The target was an HTH-type transcriptional regulator from Bacillaceae.

Target sequence: MNERISSYEALIMELTRTGEMFRLSSTEARLLAVLYIENRSLTLDQMAKLIGKSKTAANIAIRNLSHLELVDRVWVKGSRKDYYTNVEPLYKKLMTLQVKQWHTQTSRQFEAMQQLKQTIPDDDPDWKHMQEKLSSSLQFQQEAAALLKKITAFSSS

Starting minibinder sequence: SLDVANITEEQAYQILFLFFRILRRYRKGEISKEEFQAAKSIFKKLFEAIAEAYADDDDNEDTKNIAEMAIALADKDDDFLLRFFGFSDDDN

Modelled complex:
């Protein structure tokens, strides 16, 4: 009995740390973990109780998770309350979110470096090390883009 | 024990995210370079075995693609990996 409770908390903690890698707050990551492990539809009151937070904190967290498409709002027959459930496949959706963030960051860096490169004289020795760093950064962005194309979750979003 | 010939797409992603967690710990200085290199070697061997197991499996093309991407990542040097996964970690 106590060992089963300890295993449940260990699973919750492990998945919570995974969610925090995607810049979820501790509350958001714990709520996501609870929804995934419980694998059933939960009301706001149930979610707040399971994560040990106020209904207000749970409501803020679930709204952000829903905006990120990491949870679904579902209708339950015979109830007027809002229910929420995990999405499946969760790890594919987390990877899709991560690839989208990488693509956005890579595109921003590529554009910024290309604009900066246009402002620096090509043949000025005072800027040679900067030109070399810009070329390396642009090549990095191209290699990163090539790797992102291998991820089917990104191409299907 | 993990059965390589019977890994789902979700399990392949879970293993990949384990590697991302190890990389983040290395970036934060929580594990040594030697520990990271050992983990990277184990990770690469695991995904090479997965890619081999699904080499001709048309019904599991996504699992094969995940494994090939993971191998390509493991083949990058540490500086590339830290930059690629440098999520602008706010732990300055």
């Amino acid at each position: 009995m106590n060992e089963r409770i300890s295993s449940y908390e260990a699973l919750i903690m492990e998945l919570t740390r995974t969610g925090e890698m995607f810049r979820l707050s501790s509350t958001e990551a714990r709520l996501l973990a609870v929804l995934y492990i419980e694998n059933r539809s939960l009301t706001l009151d149930q979610m707040a109780k399971l994560i040990g937070k106020s209904k207000t904190a749970a409501n803020i967290a679930i709204r952000n998770l829903s905006h990120l498409e990491l949870v679904d709002r579902v209708w339950v027959k015979g109830s007027r309350k809002d229910y929420y459930t995990n999405v499946e496949p969760l790890y594919k959706k987390l990877m899709t979110l991560q690839v989208k963030q990488w693509h956005t960051q890579t595109s921003r860096q590529f554009e910024a470096m290309q604009q900066l490169k246009q402002t620096i004289p090509d043949d000025d020795p005072d800027w040679k090390h900067m030109q070399e760093k810009l070329s390396s950064s642009l090549q990095f962005q191209q290699e990163a883009a090539a790797l992102l194309k291998k991820i089917t979750a990104f191409s299907s979003s | 024990s993990l059965d390589v010939a019977n890994i789902t797409e979700e399990q392949a992603y879970q293993i990949l995210f384990l590697f991302f967690r190890i990389l983040r710990r290395y970036r934060k200085g929580e594990i040594s370079k030697e520990e990271f290199q050992a983990a990277k070697s184990i990770f690469k061997k695991l995904f090479e075995a997965i890619a081999e197991a699904y080499a001709d499996d048309d019904d599991n093309e996504d699992t094969k693609n995940i494994a090939e991407m993971a191998i390509a990542l493991a083949d990058k040097d540490d500086d590339f990996l830290l930059r690629f996964f440098g999520f602008s970690d706010d732990d300055n």

All structures and binding outcomes were computed, not measured.

## Mutant 1

Phe20Leu changed a binder helix 1 residue that lay against target Met95 and Trp102. Predicted affinity was essentially unchanged, and the starting design remained the baseline. Leucine only grazed target Met21, Met95 and Trp102, suggesting that close packing here contributed little.

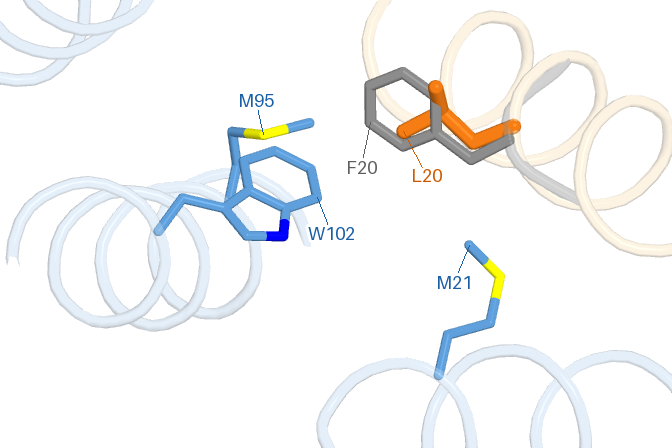
Phe20Leu, with the old side chain in gray, the new one in orange, and target Met21, Met95 and Trp102 in blue. The close-ups each come from a single predicted structure, whose polar contacts are dashed; some don't hold up in repeat predictions, and the text doesn't count them.

## Mutant 2

Ala70Gly removed a helix 3 methyl group that had no stable target contact. Predicted affinity increased, and the mutant became the baseline. Glycine made no stable contact either, but binder Phe17, Asp62 and Leu73 now reached target Thr18, Ser157 and Leu147, respectively. The helices may have settled differently, although the contacts offered no direct explanation.

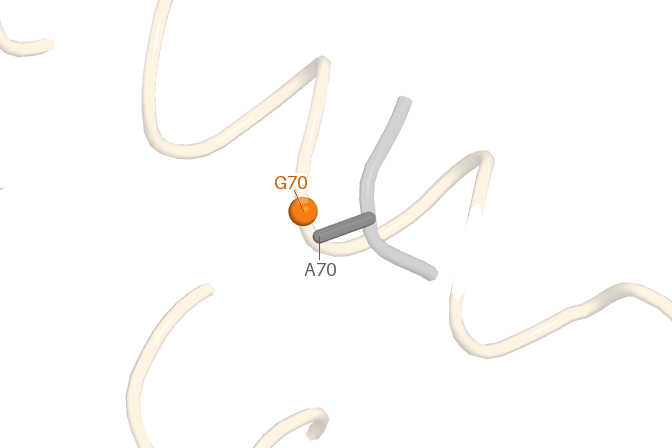
Ala70Gly, with no target residue near enough to draw.

## Mutant 3

Phe84Leu/Phe87Leu replaced two rings in helix 4. Phe84 had touched target Trp102, Ala144, Leu147 and Leu148, while Phe87 had touched Trp102, Gln105, Thr106, Gln109 and Phe140 and hydrogen-bonded to Arg23 through its backbone. The pair increased predicted affinity and was carried forward. Both leucines stayed against target Trp102, with Leu84 adding a backbone hydrogen bond to it and reaching Phe140. Smaller hydrophobic side chains may have fitted better around the tryptophan, but neither change was tested alone.

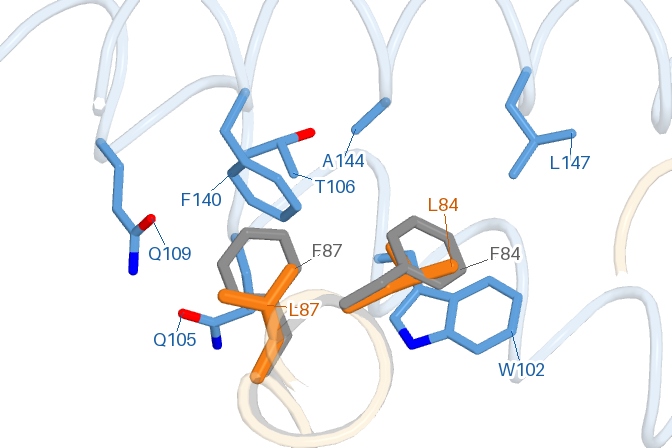
Phe84Leu/Phe87Leu among target residues including Trp102, Gln105, Phe140 and Leu147.

## Mutant 4

Phe80Tyr/Leu84Gln added polar groups to helix 4, where Phe80 contacted target Phe140, Glu143, Ala144 and Leu147, and Leu84 contacted target Trp102 and Phe140. Predicted affinity decreased sharply, and the baseline was kept. The mutant could not be placed reliably on the target. Burying polar groups in this largely hydrophobic patch was probably costly.

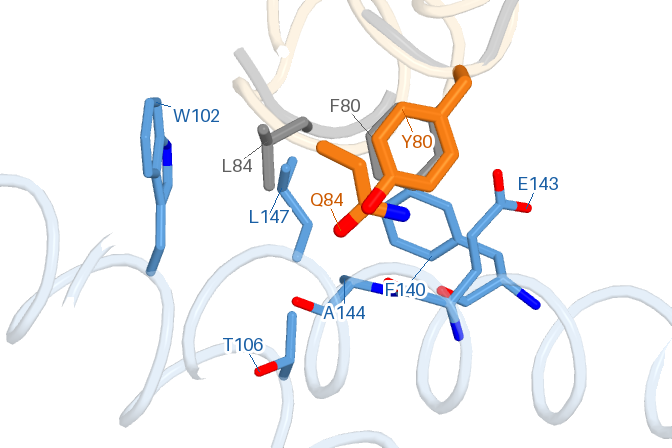
Phe80Tyr/Leu84Gln superimposed on the baseline pose, near target Trp102, Phe140, Glu143 and Leu147.

## Mutant 5

Glu10Asp/Asp89Leu altered helix 1, where Glu10 hydrogen-bonded to target Tyr36 and touched Tyr91, and a loop, where Asp89 brushed target Arg23. A decrease in predicted affinity left the baseline in place. Asp10 retained Tyr91 but lost the hydrogen bond, and Leu89 found no lasting partner. The shorter reach of aspartate or an exposed leucine could have been responsible.

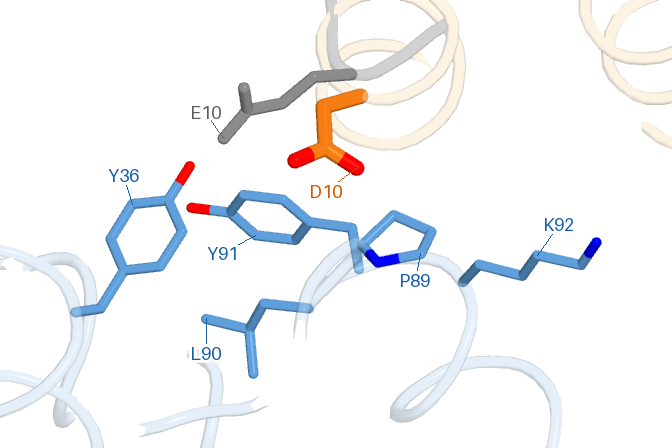
Glu10Asp with target Tyr36, Pro89, Leu90, Tyr91 and Lys92.

## Mutant 6

Tyr13Leu replaced a helix 1 ring resting on target Tyr91, Lys92 and Met95. Predicted affinity decreased, and the change was dropped. Leucine kept the same neighbors, while binder Ala72 lost contact with target Lys150. These contacts did not clearly explain the result, though the broader tyrosine may have covered the patch more fully.

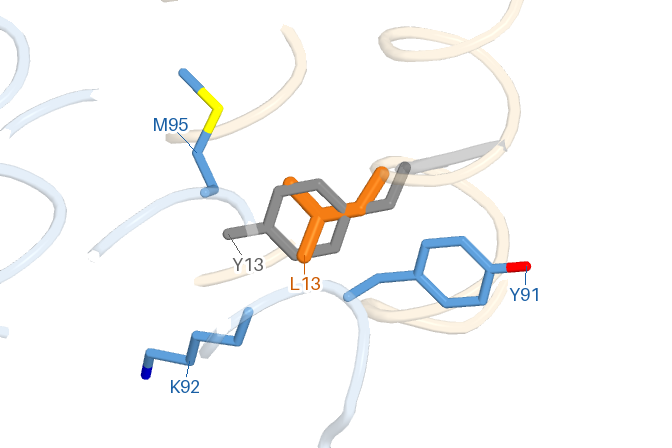
Tyr13Leu beside target Tyr91, Lys92 and Met95.

## Mutant 7

Asp62Lys/Asp89Lys reversed charges in helix 3 and a loop, at residues in marginal contact with target Ser157 and Arg23, respectively. The pair decreased predicted affinity and was not retained. Lys89 hydrogen-bonded to the backbone of target Glu20 and lay against Arg23, while Lys62 approached target Lys92. Repulsion between positive charges may have outweighed the added contacts.

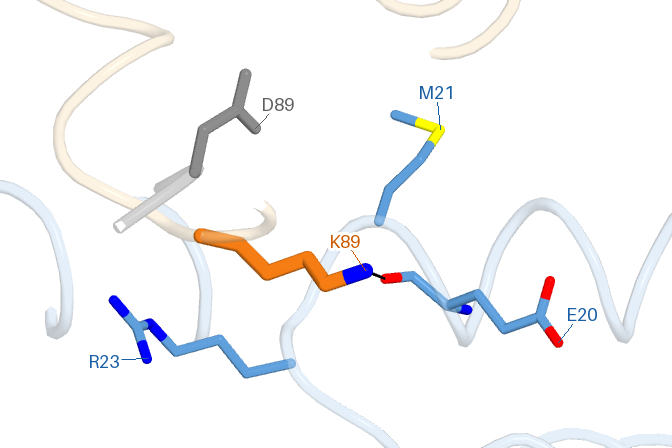
Asp89Lys with target Glu20, Met21 and Arg23.

## Mutant 8

Ser88Ala removed a hydroxyl from helix 4, where serine hydrogen-bonded to target Gln98 and, through its backbone, to Arg23. Predicted affinity held steady, and the baseline stood. Alanine lost these bonds and only skimmed Arg23. The bonds may have offered little advantage over those to water, or a new contact between binder Met69 and target Met95 may have compensated.

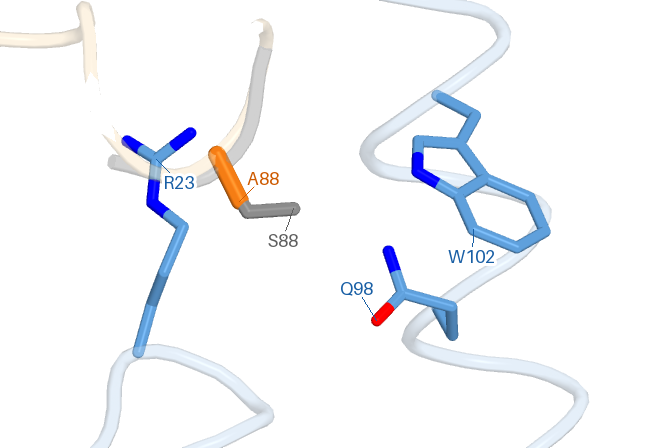
Ser88Ala near target Arg23, Gln98 and Trp102.

## Mutant 9

Leu84Phe/Leu87Ile changed the helix 4 leucines beside target Trp102, which also touched Phe140 and Gln105, respectively. Predicted affinity decreased, so both leucines stayed. Phe84 additionally reached target Ala144, Leu147 and Leu148, and Ile87 reached Phe140, but binder Ala72, Leu73 and Ser88 lost contacts. Extra bulk or altered branching may have displaced neighboring parts of the interface.

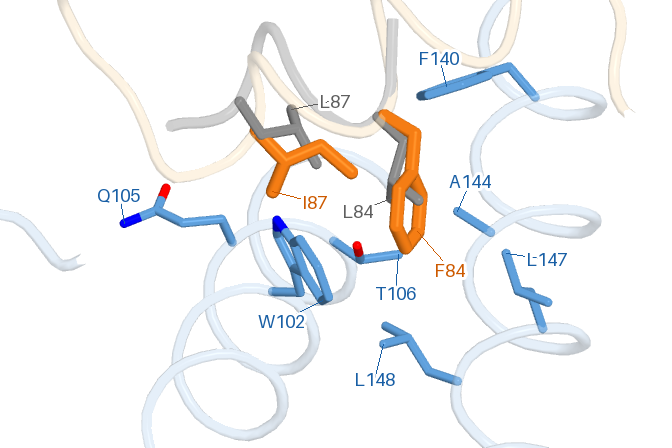
Leu84Phe/Leu87Ile among target residues including Trp102, Gln105, Phe140 and Leu148.

## Mutant 10

Met69Tyr/Asp90Thr replaced a helix 3 methionine touching target Ile151, Phe154 and Ser155, and a loop aspartate whose backbone hydrogen-bonded to target Arg23. The result was a decrease in predicted affinity, and neither change was kept. Tyr69 lost Ser155, Thr90 lost the hydrogen bond, and binder Asn65 and Glu68 lost contacts with target Phe154. A rigid ring may have suited the target's C-terminal end less well than flexible methionine, although its effect was not isolated.

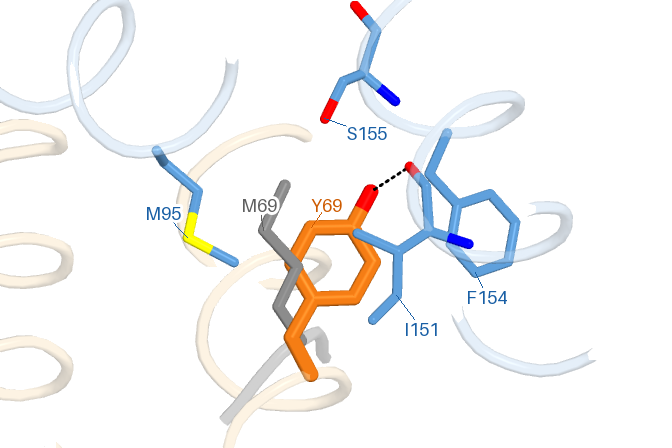
Met69Tyr with target Met95, Ile151, Phe154 and Ser155.

## Mutant 11

Phe80His changed only the helix 4 ring seated against target Phe140, Glu143, Ala144 and Leu147. A large decrease in predicted affinity followed, and phenylalanine was retained. No dependable binding arrangement emerged. The smaller, more polar histidine was probably a poor match for this mostly nonpolar surface.

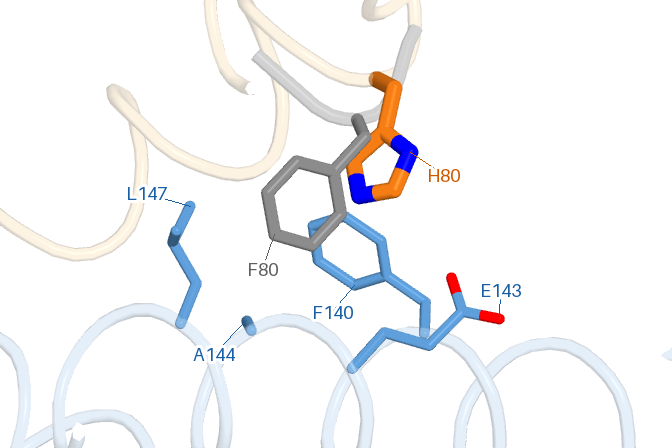
Phe80His with target Phe140, Glu143, Ala144 and Leu147.

## Mutant 12

Ala72Asn/Phe80Met altered a helix 3 residue touching target Lys150, together with the same helix 4 ring. Predicted affinity decreased greatly, leaving the baseline as it was. Met80 kept target Phe140 and Glu143 but lost Ala144 and Leu147, Asn72 only brushed target Leu147 and Lys150, and helix 3 lost contacts with target Phe154 and Ser155. Hydrophobicity alone may have been insufficient at position 80, though Asn72 could also have contributed.

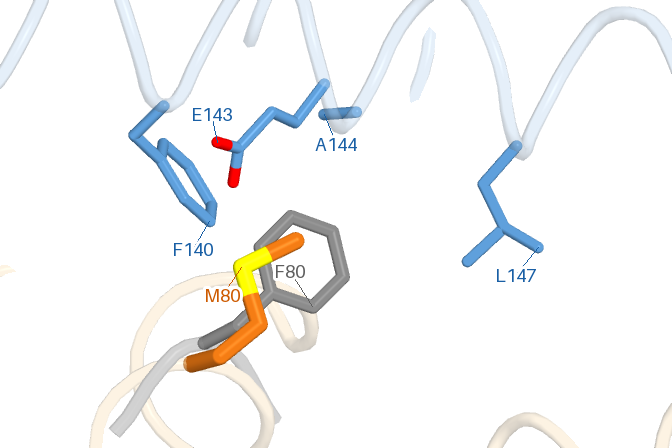
Phe80Met beside target Phe140, Glu143, Ala144 and Leu147.

## Mutant 13

Phe80Tyr/Leu84Phe enlarged two helix 4 residues that together covered target Trp102, Phe140, Glu143, Ala144 and Leu147. The combination steeply decreased predicted affinity and was discarded. Tyr80 lost target Glu143 and Ala144, Phe84 extended to target Ala144, Leu147 and Leu148, and binder Asn65 and Glu68 lost contacts with target Phe154. A poorly accommodated hydroxyl would fit both this result and mutant 4, but position 84 changed each time.

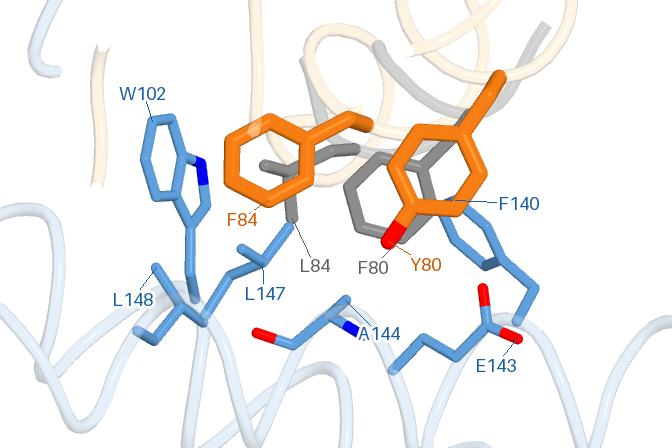
Phe80Tyr/Leu84Phe among target residues including Trp102, Phe140, Ala144 and Leu147.

## Mutant 14

Glu61Arg/Lys76Arg changed a helix 3 residue touching target Ser157 and a loop lysine that formed a salt bridge with target Glu143 and lay along Leu147. Predicted affinity was about the same, and the baseline was retained. Arg61 scarcely reached Ser157, while Arg76 kept the salt bridge without the Leu147 contact. Either positive side chain appeared adequate at position 76.

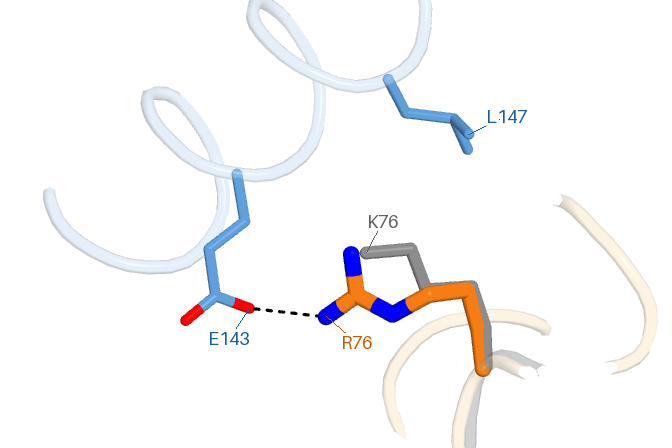
Lys76Arg with target Glu143 and Leu147.

## Mutant 15

Glu68Lys/Leu73Phe altered helix 3 residues that touched target Phe154 and Ile151, respectively. An increase in predicted affinity made this mutant the baseline. Lys68 stayed against Phe154, while Phe73 spanned target Met95, Trp102, Leu147 and Ile151, and binder Leu16 lost contact with Met95. The ring plausibly filled hydrophobic space between target helices, although the charge reversal may also have helped.

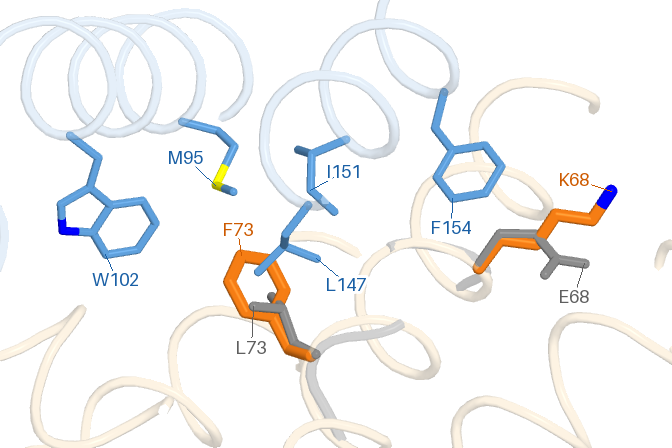
Glu68Lys/Leu73Phe with target Met95, Trp102, Leu147, Ile151 and Phe154.

## Mutant 16

Asn60Lys/Asp75Asn changed a loop residue and a helix 3 residue, neither in persistent contact with the target. Predicted affinity did not appreciably move, and the changes were not adopted. The new side chains also lacked stable target contacts, which probably explained the neutral result.

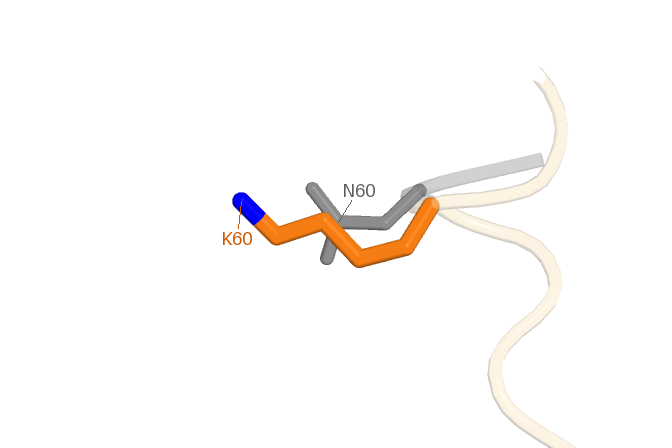
Asn60Lys, with no target residue close enough to show.

## Final design

The best design was mutant 15, which carried Glu68Lys/Ala70Gly/Leu73Phe/Phe84Leu/Phe87Leu. Its interface was modelled with confidence, and its predicted affinity was greatly increased over the start.

Final sequence: SLDVANITEEQAYQILFLFFRILRRYRKGEISKEEFQAAKSIFKKLFEAIAEAYADDDDNEDTKNIAKMGIAFADKDDDFLLRLFGLSDDDN

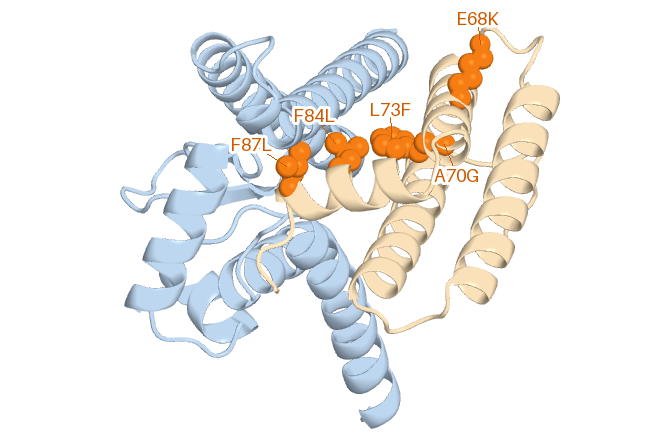
The final complex, with the target in pale blue, the binder in pale orange and side chains differing from the start as orange spheres.

The predictions favored a closely fitted hydrophobic face against target Met95, Trp102, Phe140, Leu147 and Ile151. Binder Phe80 appeared the most demanding position, since every mutant lacking it showed a large decrease in predicted affinity. Leucines were favored jointly at 84 and 87, as were Phe73 together with Lys68, and glycine at 70. In helix 1, tyrosine was preferred to leucine at 13, beside the untested Phe17, and both covered target Tyr91 and Met95. Around this core, the best design kept binder Glu10 near target Tyr36, flexible Met69 near target Phe154, and a positive residue at 76 opposite target Glu143.

The predictions disfavored histidine at 80 and, on the evidence of paired changes, polar or bulkier residues at 80 and 84, methionine at 80, and added positive charge near target Lys92 and Arg23.